Interviewer: Which residue stands out at this site on the Spongiibacter replicative DNA helicase?

Designer: An aspartate on one of its helices, where all three heavy-chain binding loops of the antibody Fv meet. The structures and binding outcomes here are all computed predictions, and none has been measured.

Interviewer: The target sequence, possibly a single domain, is: MSAPLYDEIHCLTLNLLRAAEGNDRKGEAKAFQALKALCADNADTEADHPLQWEALGDFSNNVEQAITAYETGLACAERAGLDEYIASLNFALAEVFAEQQDLARALTHAQRASELSEQLDDGKFAEAVSELVAQLEQATTEQ

The starting Fv is: VH: QVQLVQSGAEVKKPGASVKVSCKAFGYIFRGSSIHWVRQAPGQGLEWVGWILHYYPGTNYAQKFQGRVTMTRDTSISTAYMELSRLRSDDTAVYYCARLPQFGNYLDIWGQGTMVTVSS VL: DIQMTQSPSSVSASVGDRVTIACRASESIDNYLNWYQQRPGKAPQLLIYAATSLQSGVPSRFSGSGSGTDFTLTINSLQPEDFATYYCQQSYSYPFTFGGGTKLEIK

Here is the predicted structure of the unmutated complex.
């Protein structure tokens, strides 16, 4: 199922990137708030979709906000059975929890992404996930 | 814990190009960027630019615009900086450093790569 | 571009001394000011971010103060390992710019 608001999300993402490249902090903040509002206004509607929640997490500069966005997107992806997004959001959560030194939750999410990556035709994603799982398994056994 | 490991020292002639690599070990969150900072012998620090780790995006200091190109290969967690049309005043140690998504500071630095430009 | 003016360019001090280093921005940078320590032959290391916040693992004898345009790094009770060059750096806007450095030498 494609994202109903893809064009809006894409436009906001481009605005965020252009603001960062142009050193425009006000424009970046404005675009981020617009993305956040888009997610909130459409939550639990037919326009809800994991894509906008993943984008919100990817551009968040607050770790708690990023985790909340990714978890919300993951729940949305799971309800809709969107395996590509379930895999990518589990990978994003694994990366965040690894950076936060929560190895147990990081490994759980990484393993979930790994399971799904075997069904997806994206070799670069599968490679990245496999590397993260290996790193986390090693870190966990060294405790 | 993240470590940045850079490629080895280079000696170049004026007019040549150099490409320095910066490999990240550990977890780099997708919103992070890799910044490049150089230091001429006996001199201070000079910012060259940044490249986003995951999304396409670069920002170059005006002084280097047109001569610097930053790329990355996310599958091996490696960023690259290429500087072309080298001249003697490009002689410097070139550092890569991480700017984390959740901060506005360069918290992890590579060991530096000495680039010497001499005729 | 935001110019960062750092003073003094060098200072001689003894172990146990208190040293202050000043950094001035050419326009307001709020609290987007970082301090780095660079020992000879080594990469810079982050000491202080957001003008006043100590990076993890940095000794409490280091402190930062200021906002807007005027900032200070203070090192209380100098230790032998503190003899290095110190740089301020603004992260308010690109290009990021650094002060000229302050070399702290043993007297």
């Amino acid at each position: 199922m494609s994202a109903p608001l893809y064009d809006e999300i894409h436009c906001l993402t481009l605005n965020l990137l252009r603001a960062a490249e142009g050193n425009d902090r006000k424009g970046e903040a404005k675009a981020f708030q617009a993305l956040k509002a888009l997610c909130a206004d459409n939550a639990d509607t037919e326009a809800d979709h994991p894509l906008q929640w993943e984008a919100l997490g990817d551009f968040s500069n607050n770790v708690e906000q990023a985790i909340t966005a990714y978890e919300t997107g993951l729940a949305c992806a799971e309800r809709a059975g969107l395996d590509e997004y379930i895999a990518s959001l589990n990978f994003a959560l694994a990366e965040v929890f690894a950076e936060q030194q929560d190895l147990a939750r990081a490994l759980t999410h990484a393993q979930r992404a790994s399971e799904l990556s075997e069904q997806l035709d994206d070799g670069k994603f599968a490679e990245a996930v496999s590397e993260l799982v290996a790193q986390l398994e090693q870190a966990t056994t060294e405790q | 814990q993240v470590q940045l490991v850079q490629s080895g020292a280079e000696v170049k002639k004026p007019g040549a190009s150099v490409k320095v690599s910066c490999k990240a070990f550990g977890y780099i969150f997708r919103g992070s960027s890799i910044h490049w900072v150089r230091q001429a012998p006996g001199q201070g620090l000079e910012w060259v630019g940044w490249i986003l780790h995951y999304y396409p995006g670069t920002n170059y200091a005006q002084k280097f615009q047109g001569r610097v190109t930053m790329t990355r290969d996310t599958s091996i967690s490696t960023a690259y900086m290429e500087l072309s049309r080298l001249r003697s005043d490009d002689t410097a140690v070139y550092y890569c450093a991480r700017l984390p998504q959740f901060g506005n500071y360069l918290d992890i630095w590579g060991q530096g790569t000495m680039v010497t430009v001499s005729s | 571009d935001i110019q960062m003016t750092q003073s003094p360019s060098s200072v001689s001090a003894s172990v146990g001394d208190r040293v202050t280093i000043a950094c001035r921005a050419s326009e307001s940078i709020d609290n987007y000011l970082n301090w780095y320590q660079q020992r000879p032959g080594k990469a810079p290391q982050l000491l202080i971010y957001a003008a006043t916040s100590l990076q993890s693992g940095v000794p409490s004898r280091f402190s930062g103060s200021g906002s807007g345009t005027d900032f200070t790094l203070t090192i209380n009770s100098l230790q032998p390992e503190d003899f290095a060059t110190y740089y301020c750096q603004q992260s308010y806007s690109y290009p990021f710019t650094f002060g000229g450095g302050t070399k702290l030498e043993i007297k």

With each chain numbered sequentially, how do they fit together?

Designer: That aspartate, target D58, contacts heavy-chain R30, Y55 and Q101. Heavy-chain R98 forms a salt bridge with target E99, and the light chain meets target N23 and R25.

Interviewer: What does heavy-chain Q101P do to binding?

Designer: It greatly reduces predicted binding. In CDR-H3, Q101 hydrogen-bonds to the backbone of target G57, D58 and S60. Proline cannot donate such bonds and restricts the loop's shape, which may be why the variant has no reliable pose. The starting Fv remains the working design.

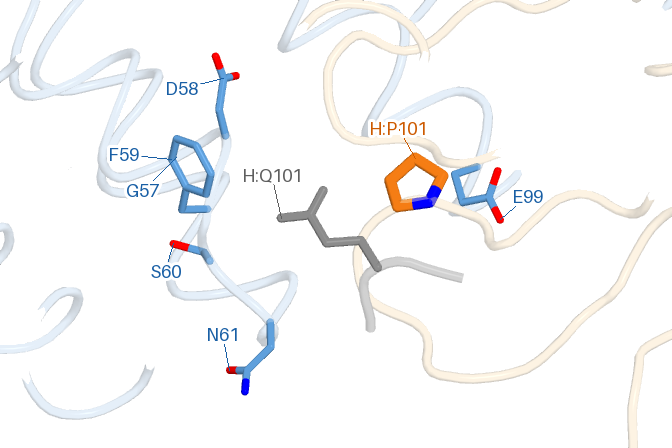
Heavy-chain Q101P, with the old side chain gray, the new one orange, and target residues including G57, D58 and S60 blue. The close-ups each come from a single predicted structure, whose polar contacts are dashed; the discussion ignores those that don't recur across predictions.

Interviewer: Is heavy-chain P56M deleterious?

Designer: Yes, it is predicted to be, so proline stays. This CDR-H2 residue only grazes target L17 and E21, and the methionine variant cannot be placed with confidence. Such light contacts don't explain the loss; perhaps proline shapes the loop.

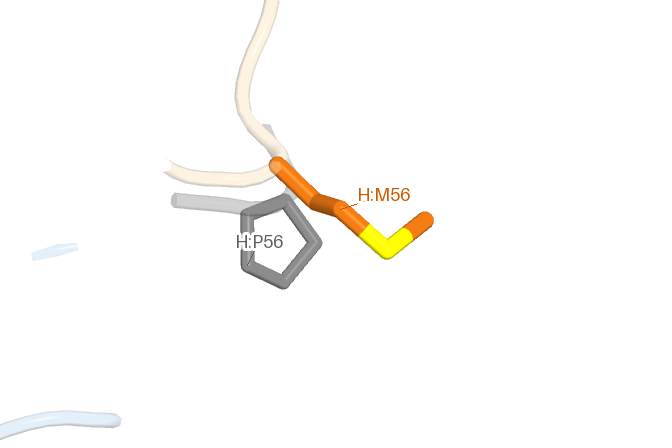
Heavy-chain P56M, with no target residue near enough to be drawn.

Interviewer: Would light-chain Y94S outcompete the working design?

Designer: Yes, plausibly, by a wide predicted margin, and it is carried forward. In CDR-L3, Y94 rests against target N23 and makes a backbone hydrogen bond to it. Serine keeps the bond and gives up the packing, while light-chain Y92 gains packing against target R25. Removing the ring may let the loop settle more comfortably.

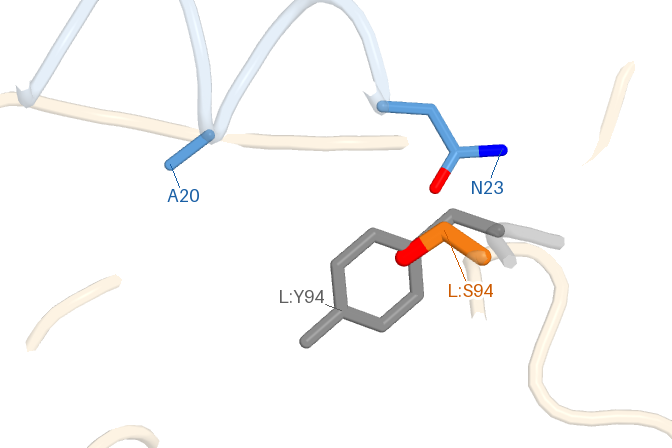
Light-chain Y94S beside target A20 and N23.

Interviewer: Does heavy-chain P56D compromise binding relative to that design?

Designer: Yes, it compromises modelled binding. In the working design, P56 now lies against target L17, whereas aspartate only brushes L17 and E21. A negative charge probably sits poorly between a leucine and a glutamate.

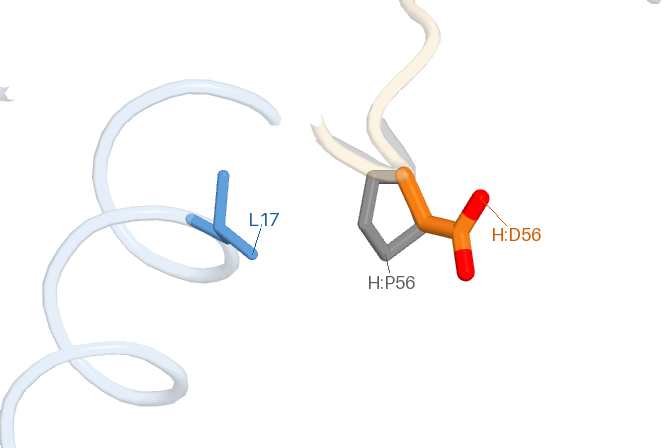
Heavy-chain P56D beside target L17.

Interviewer: Is heavy-chain G57K an upgrade?

Designer: No, a large predicted downgrade. This CDR-H2 glycine hardly reaches target E21. Lysine could in principle pair with that glutamate, but no trustworthy pose emerges. Its long side chain may simply lack room.

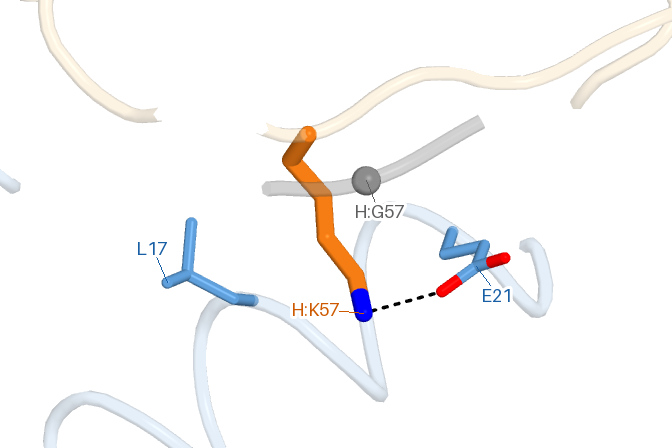
Heavy-chain G57K with target L17 and E21.

Interviewer: How would you sum up heavy-chain G57H?

Designer: Sharply reduced binding, as computed. Histidine does nestle against target L17 and E21, and it hydrogen-bonds to E21. Light-chain S91 also gains a backbone hydrogen bond to target R25. But target E21 loses its packing with heavy-chain W50 and its bond to the backbone of heavy-chain T58. The ring seems to make its own contacts at the expense of more useful ones.

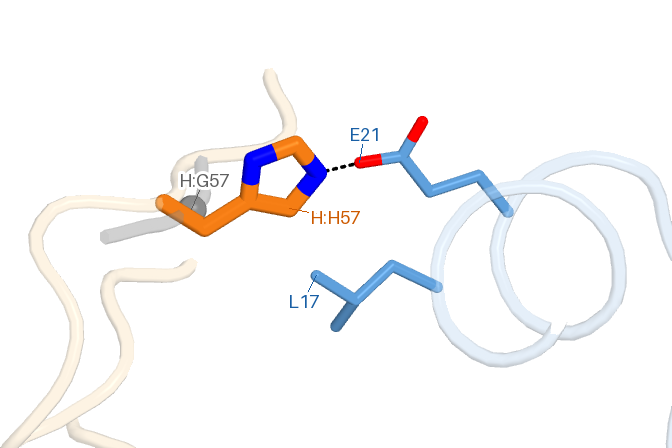
Heavy-chain G57H with target L17 and E21, the old binder laid onto the new pose.

Interviewer: Is heavy-chain Y55V harmful to binding?

Designer: Yes, severely so in the prediction. From CDR-H2, Y55 packs against target L17, D58 and F59 and hydrogen-bonds to D58. Tyrosine suits this mixed patch, with a ring for the nonpolar surface and a hydroxyl for the acid. Valine has neither the reach nor the hydroxyl, and its binding pose is uncertain.

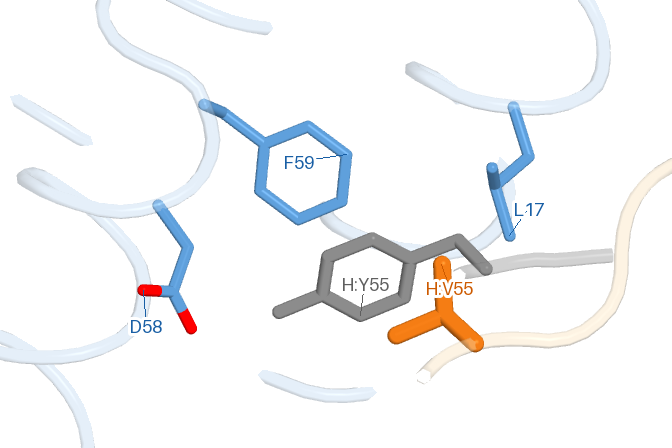
Heavy-chain Y55V with target L17, D58 and F59.

Interviewer: Would heavy-chain Y27T beat the working design to the target?

Designer: Plausibly not; they are predicted to be evenly matched, so tyrosine stays. In CDR-H1, Y27 lies against target E95 and A98. Threonine keeps only the E95 contact, while heavy-chain R30 gains a hydrogen bond to target S88. The loss and the gain may cancel.

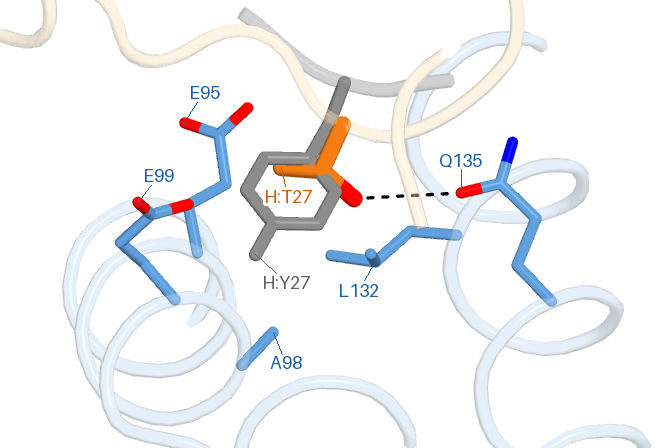
Heavy-chain Y27T with target residues including E95, A98 and L132.

Interviewer: Does heavy-chain P56L compromise binding?

Designer: Yes, the expected loss is large. Leucine might seem a natural partner for target L17, yet it only skims L17 and E21, losing proline's packing. With methionine and aspartate also falling short, I infer that proline's compact ring and backbone constraint matter more than hydrophobicity alone.

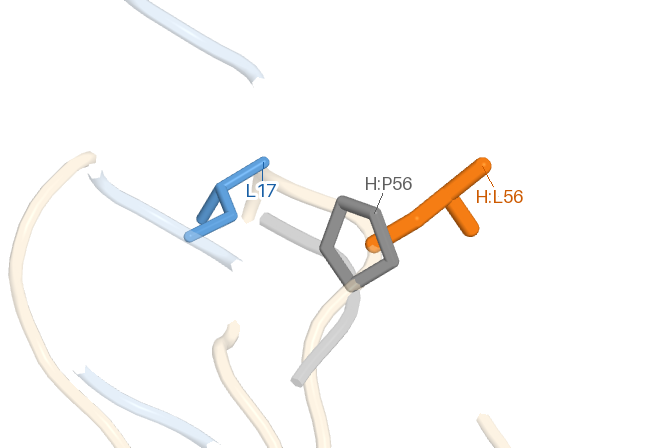
Heavy-chain P56L beside target L17.

Interviewer: Does heavy-chain R30L count as an upgrade?

Designer: No, it is a predicted downgrade. This CDR-H1 arginine presses against target E54 and D58 and forms salt bridges with both. Leucine holds no consistent contact with the target. An acidic patch presumably has little to offer a shorter, uncharged side chain.

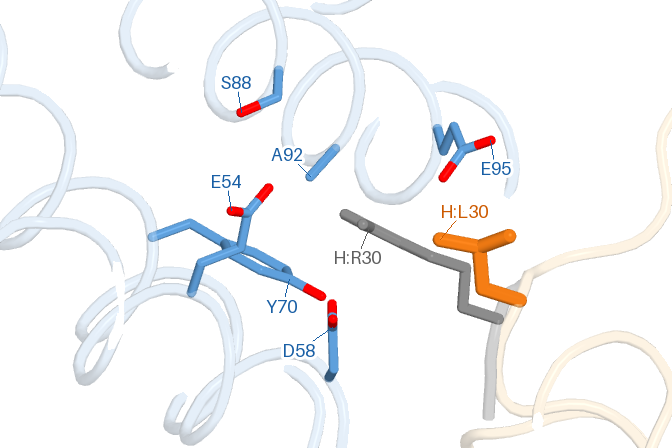
Heavy-chain R30L with target residues including E54, D58 and S88.

Interviewer: What is the binding consequence of heavy-chain G57A?

Designer: Predicted binding is enhanced, and the substitution joins light-chain Y94S in the working design. Where glycine scarcely met target E21, alanine packs against both L17 and E21, with no contacts lost elsewhere. A methyl group appears to fill a gap too tight for lysine or histidine.

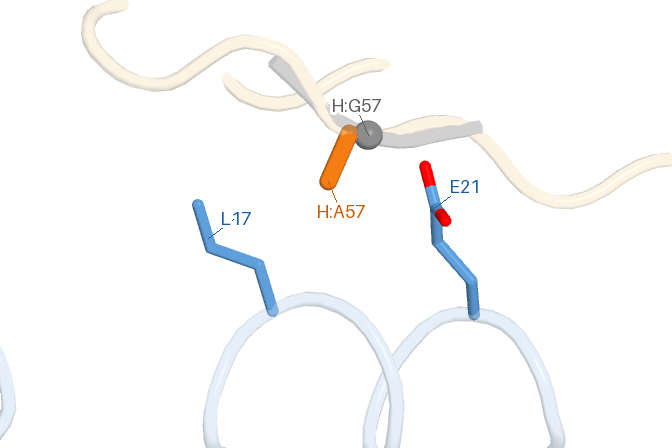
Heavy-chain G57A with target L17 and E21.

Interviewer: Is heavy-chain Y27K deleterious?

Designer: Yes, by prediction it is. In the current working design, Y27 rests on target A98 and L132. Lysine touches target E95 and L132 but forms no salt bridge. A potentially repulsive approach between heavy-chain D107 and target E99 also disappears, so the contacts don't fully explain the result. Since threonine is tolerated, the cost may come from putting charge beside nonpolar residues.

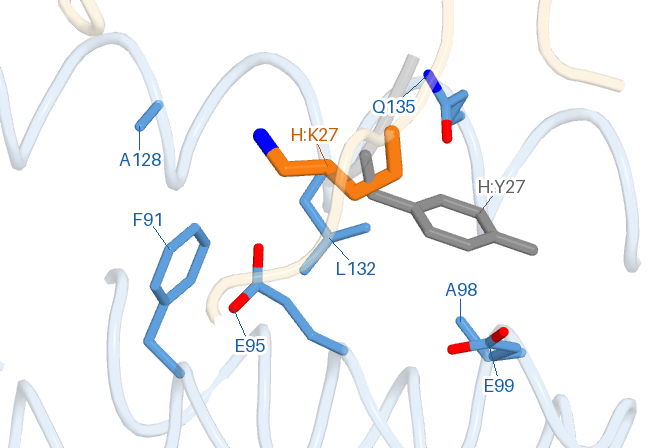
Heavy-chain Y27K with target residues including E95, A98 and L132.

Interviewer: Would heavy-chain F29T outcompete the working design?

Designer: Yes, plausibly; its modelled binding is far better, and it is kept. In CDR-H1, F29 contacts target E95 and E99. Threonine retains both and adds target V96. The backbone of heavy-chain G26 gains a hydrogen bond to target Q135, and heavy-chain D107 no longer sits close to target E99. The smaller residue may let the loop seat better against the helices. Charge relief alone is a doubtful explanation, because Y27K shares it.

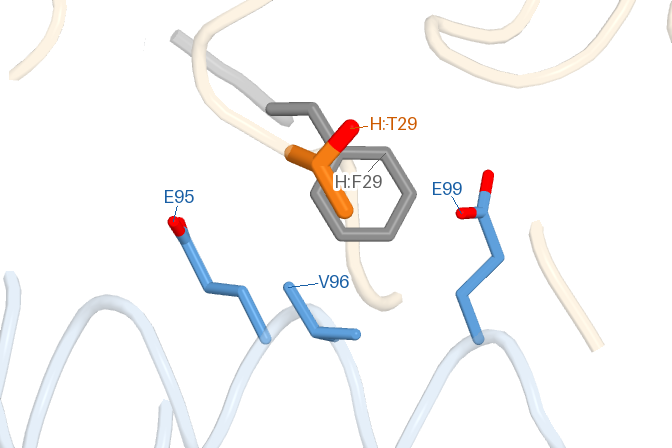
Heavy-chain F29T with target E95, V96 and E99.

Interviewer: Does light-chain Y92L compromise binding relative to that design?

Designer: No, the two are predicted to be about equal, and tyrosine is retained. This CDR-L3 position trades a backbone hydrogen bond to target R25 for packing against the same residue. Either way of meeting that arginine seems to serve.

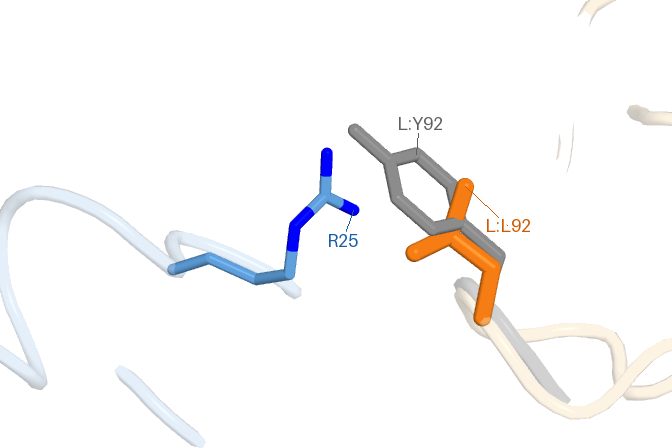
Light-chain Y92L beside target R25.

Interviewer: Is heavy-chain A57Q an upgrade?

Designer: No, a computed downgrade, so alanine stays. Glutamine still lies against target L17 and E21, and light-chain Y92 gains packing with target R25. However, the backbone of heavy-chain T58 loses its hydrogen bond to target E21, just as it does with histidine. That suggests larger side chains here disturb their neighbour's bond.

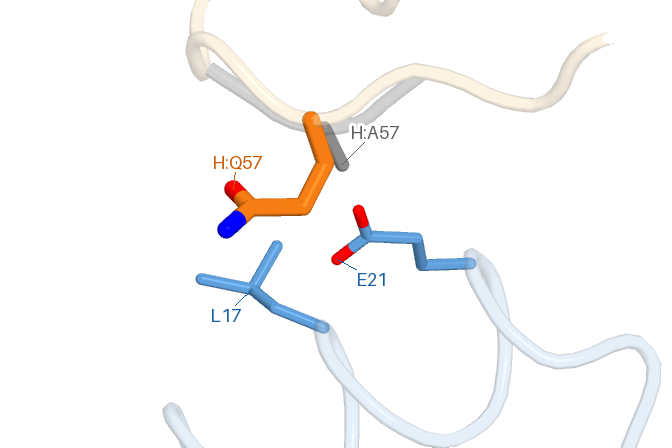
Heavy-chain A57Q with target L17 and E21.

Interviewer: Which design ranks highest overall?

Designer: The one with heavy-chain F29T/G57A and light-chain Y94S. It is predicted to bind far better than the start, and its interface is modelled with confidence. Its sequence is: VH: QVQLVQSGAEVKKPGASVKVSCKAFGYITRGSSIHWVRQAPGQGLEWVGWILHYYPATNYAQKFQGRVTMTRDTSISTAYMELSRLRSDDTAVYYCARLPQFGNYLDIWGQGTMVTVSS VL: DIQMTQSPSSVSASVGDRVTIACRASESIDNYLNWYQQRPGKAPQLLIYAATSLQSGVPSRFSGSGSGTDFTLTINSLQPEDFATYYCQQSYSSPFTFGGGTKLEIK

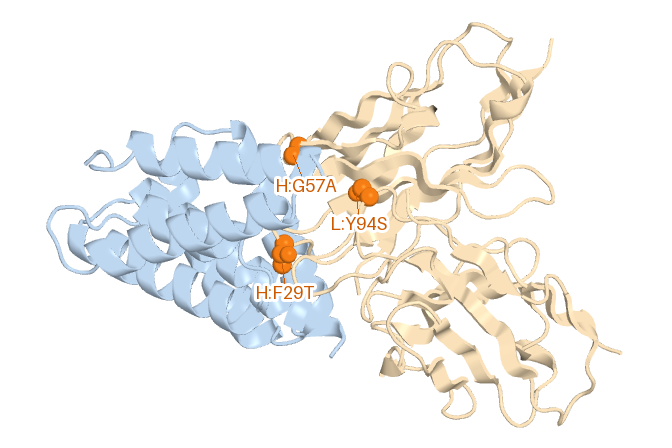
The whole final complex, with the target pale blue, the binder pale orange, and side chains that differ from the start as orange spheres.

Interviewer: What does this target want from a binder?

Designer: Around target D58, the predictions favor three heavy-chain residues: positively charged R30 for the acidic patch, aromatic Y55 for packing and a hydrogen bond, and Q101 to bond with the target's backbone. Heavy-chain R98 pairs with target E99, and heavy-chain F102 covers target N61, N62, V63, A66 and V96, though no variant tests either.

Beside target L17 and E21, they favor proline at heavy-chain 56 and alanine at 57, with the backbone bond from heavy-chain T58 intact. At heavy-chain 29 and light-chain 94, small hydroxyl-bearing residues do much better than the aromatic ones. Heavy-chain 27 accepts tyrosine or threonine, and light-chain 92 tyrosine or leucine.

They argue against stripping the contacts around target D58, replacing heavy-chain P56, crowding heavy-chain 57, or adding lysine merely because a target glutamate is nearby.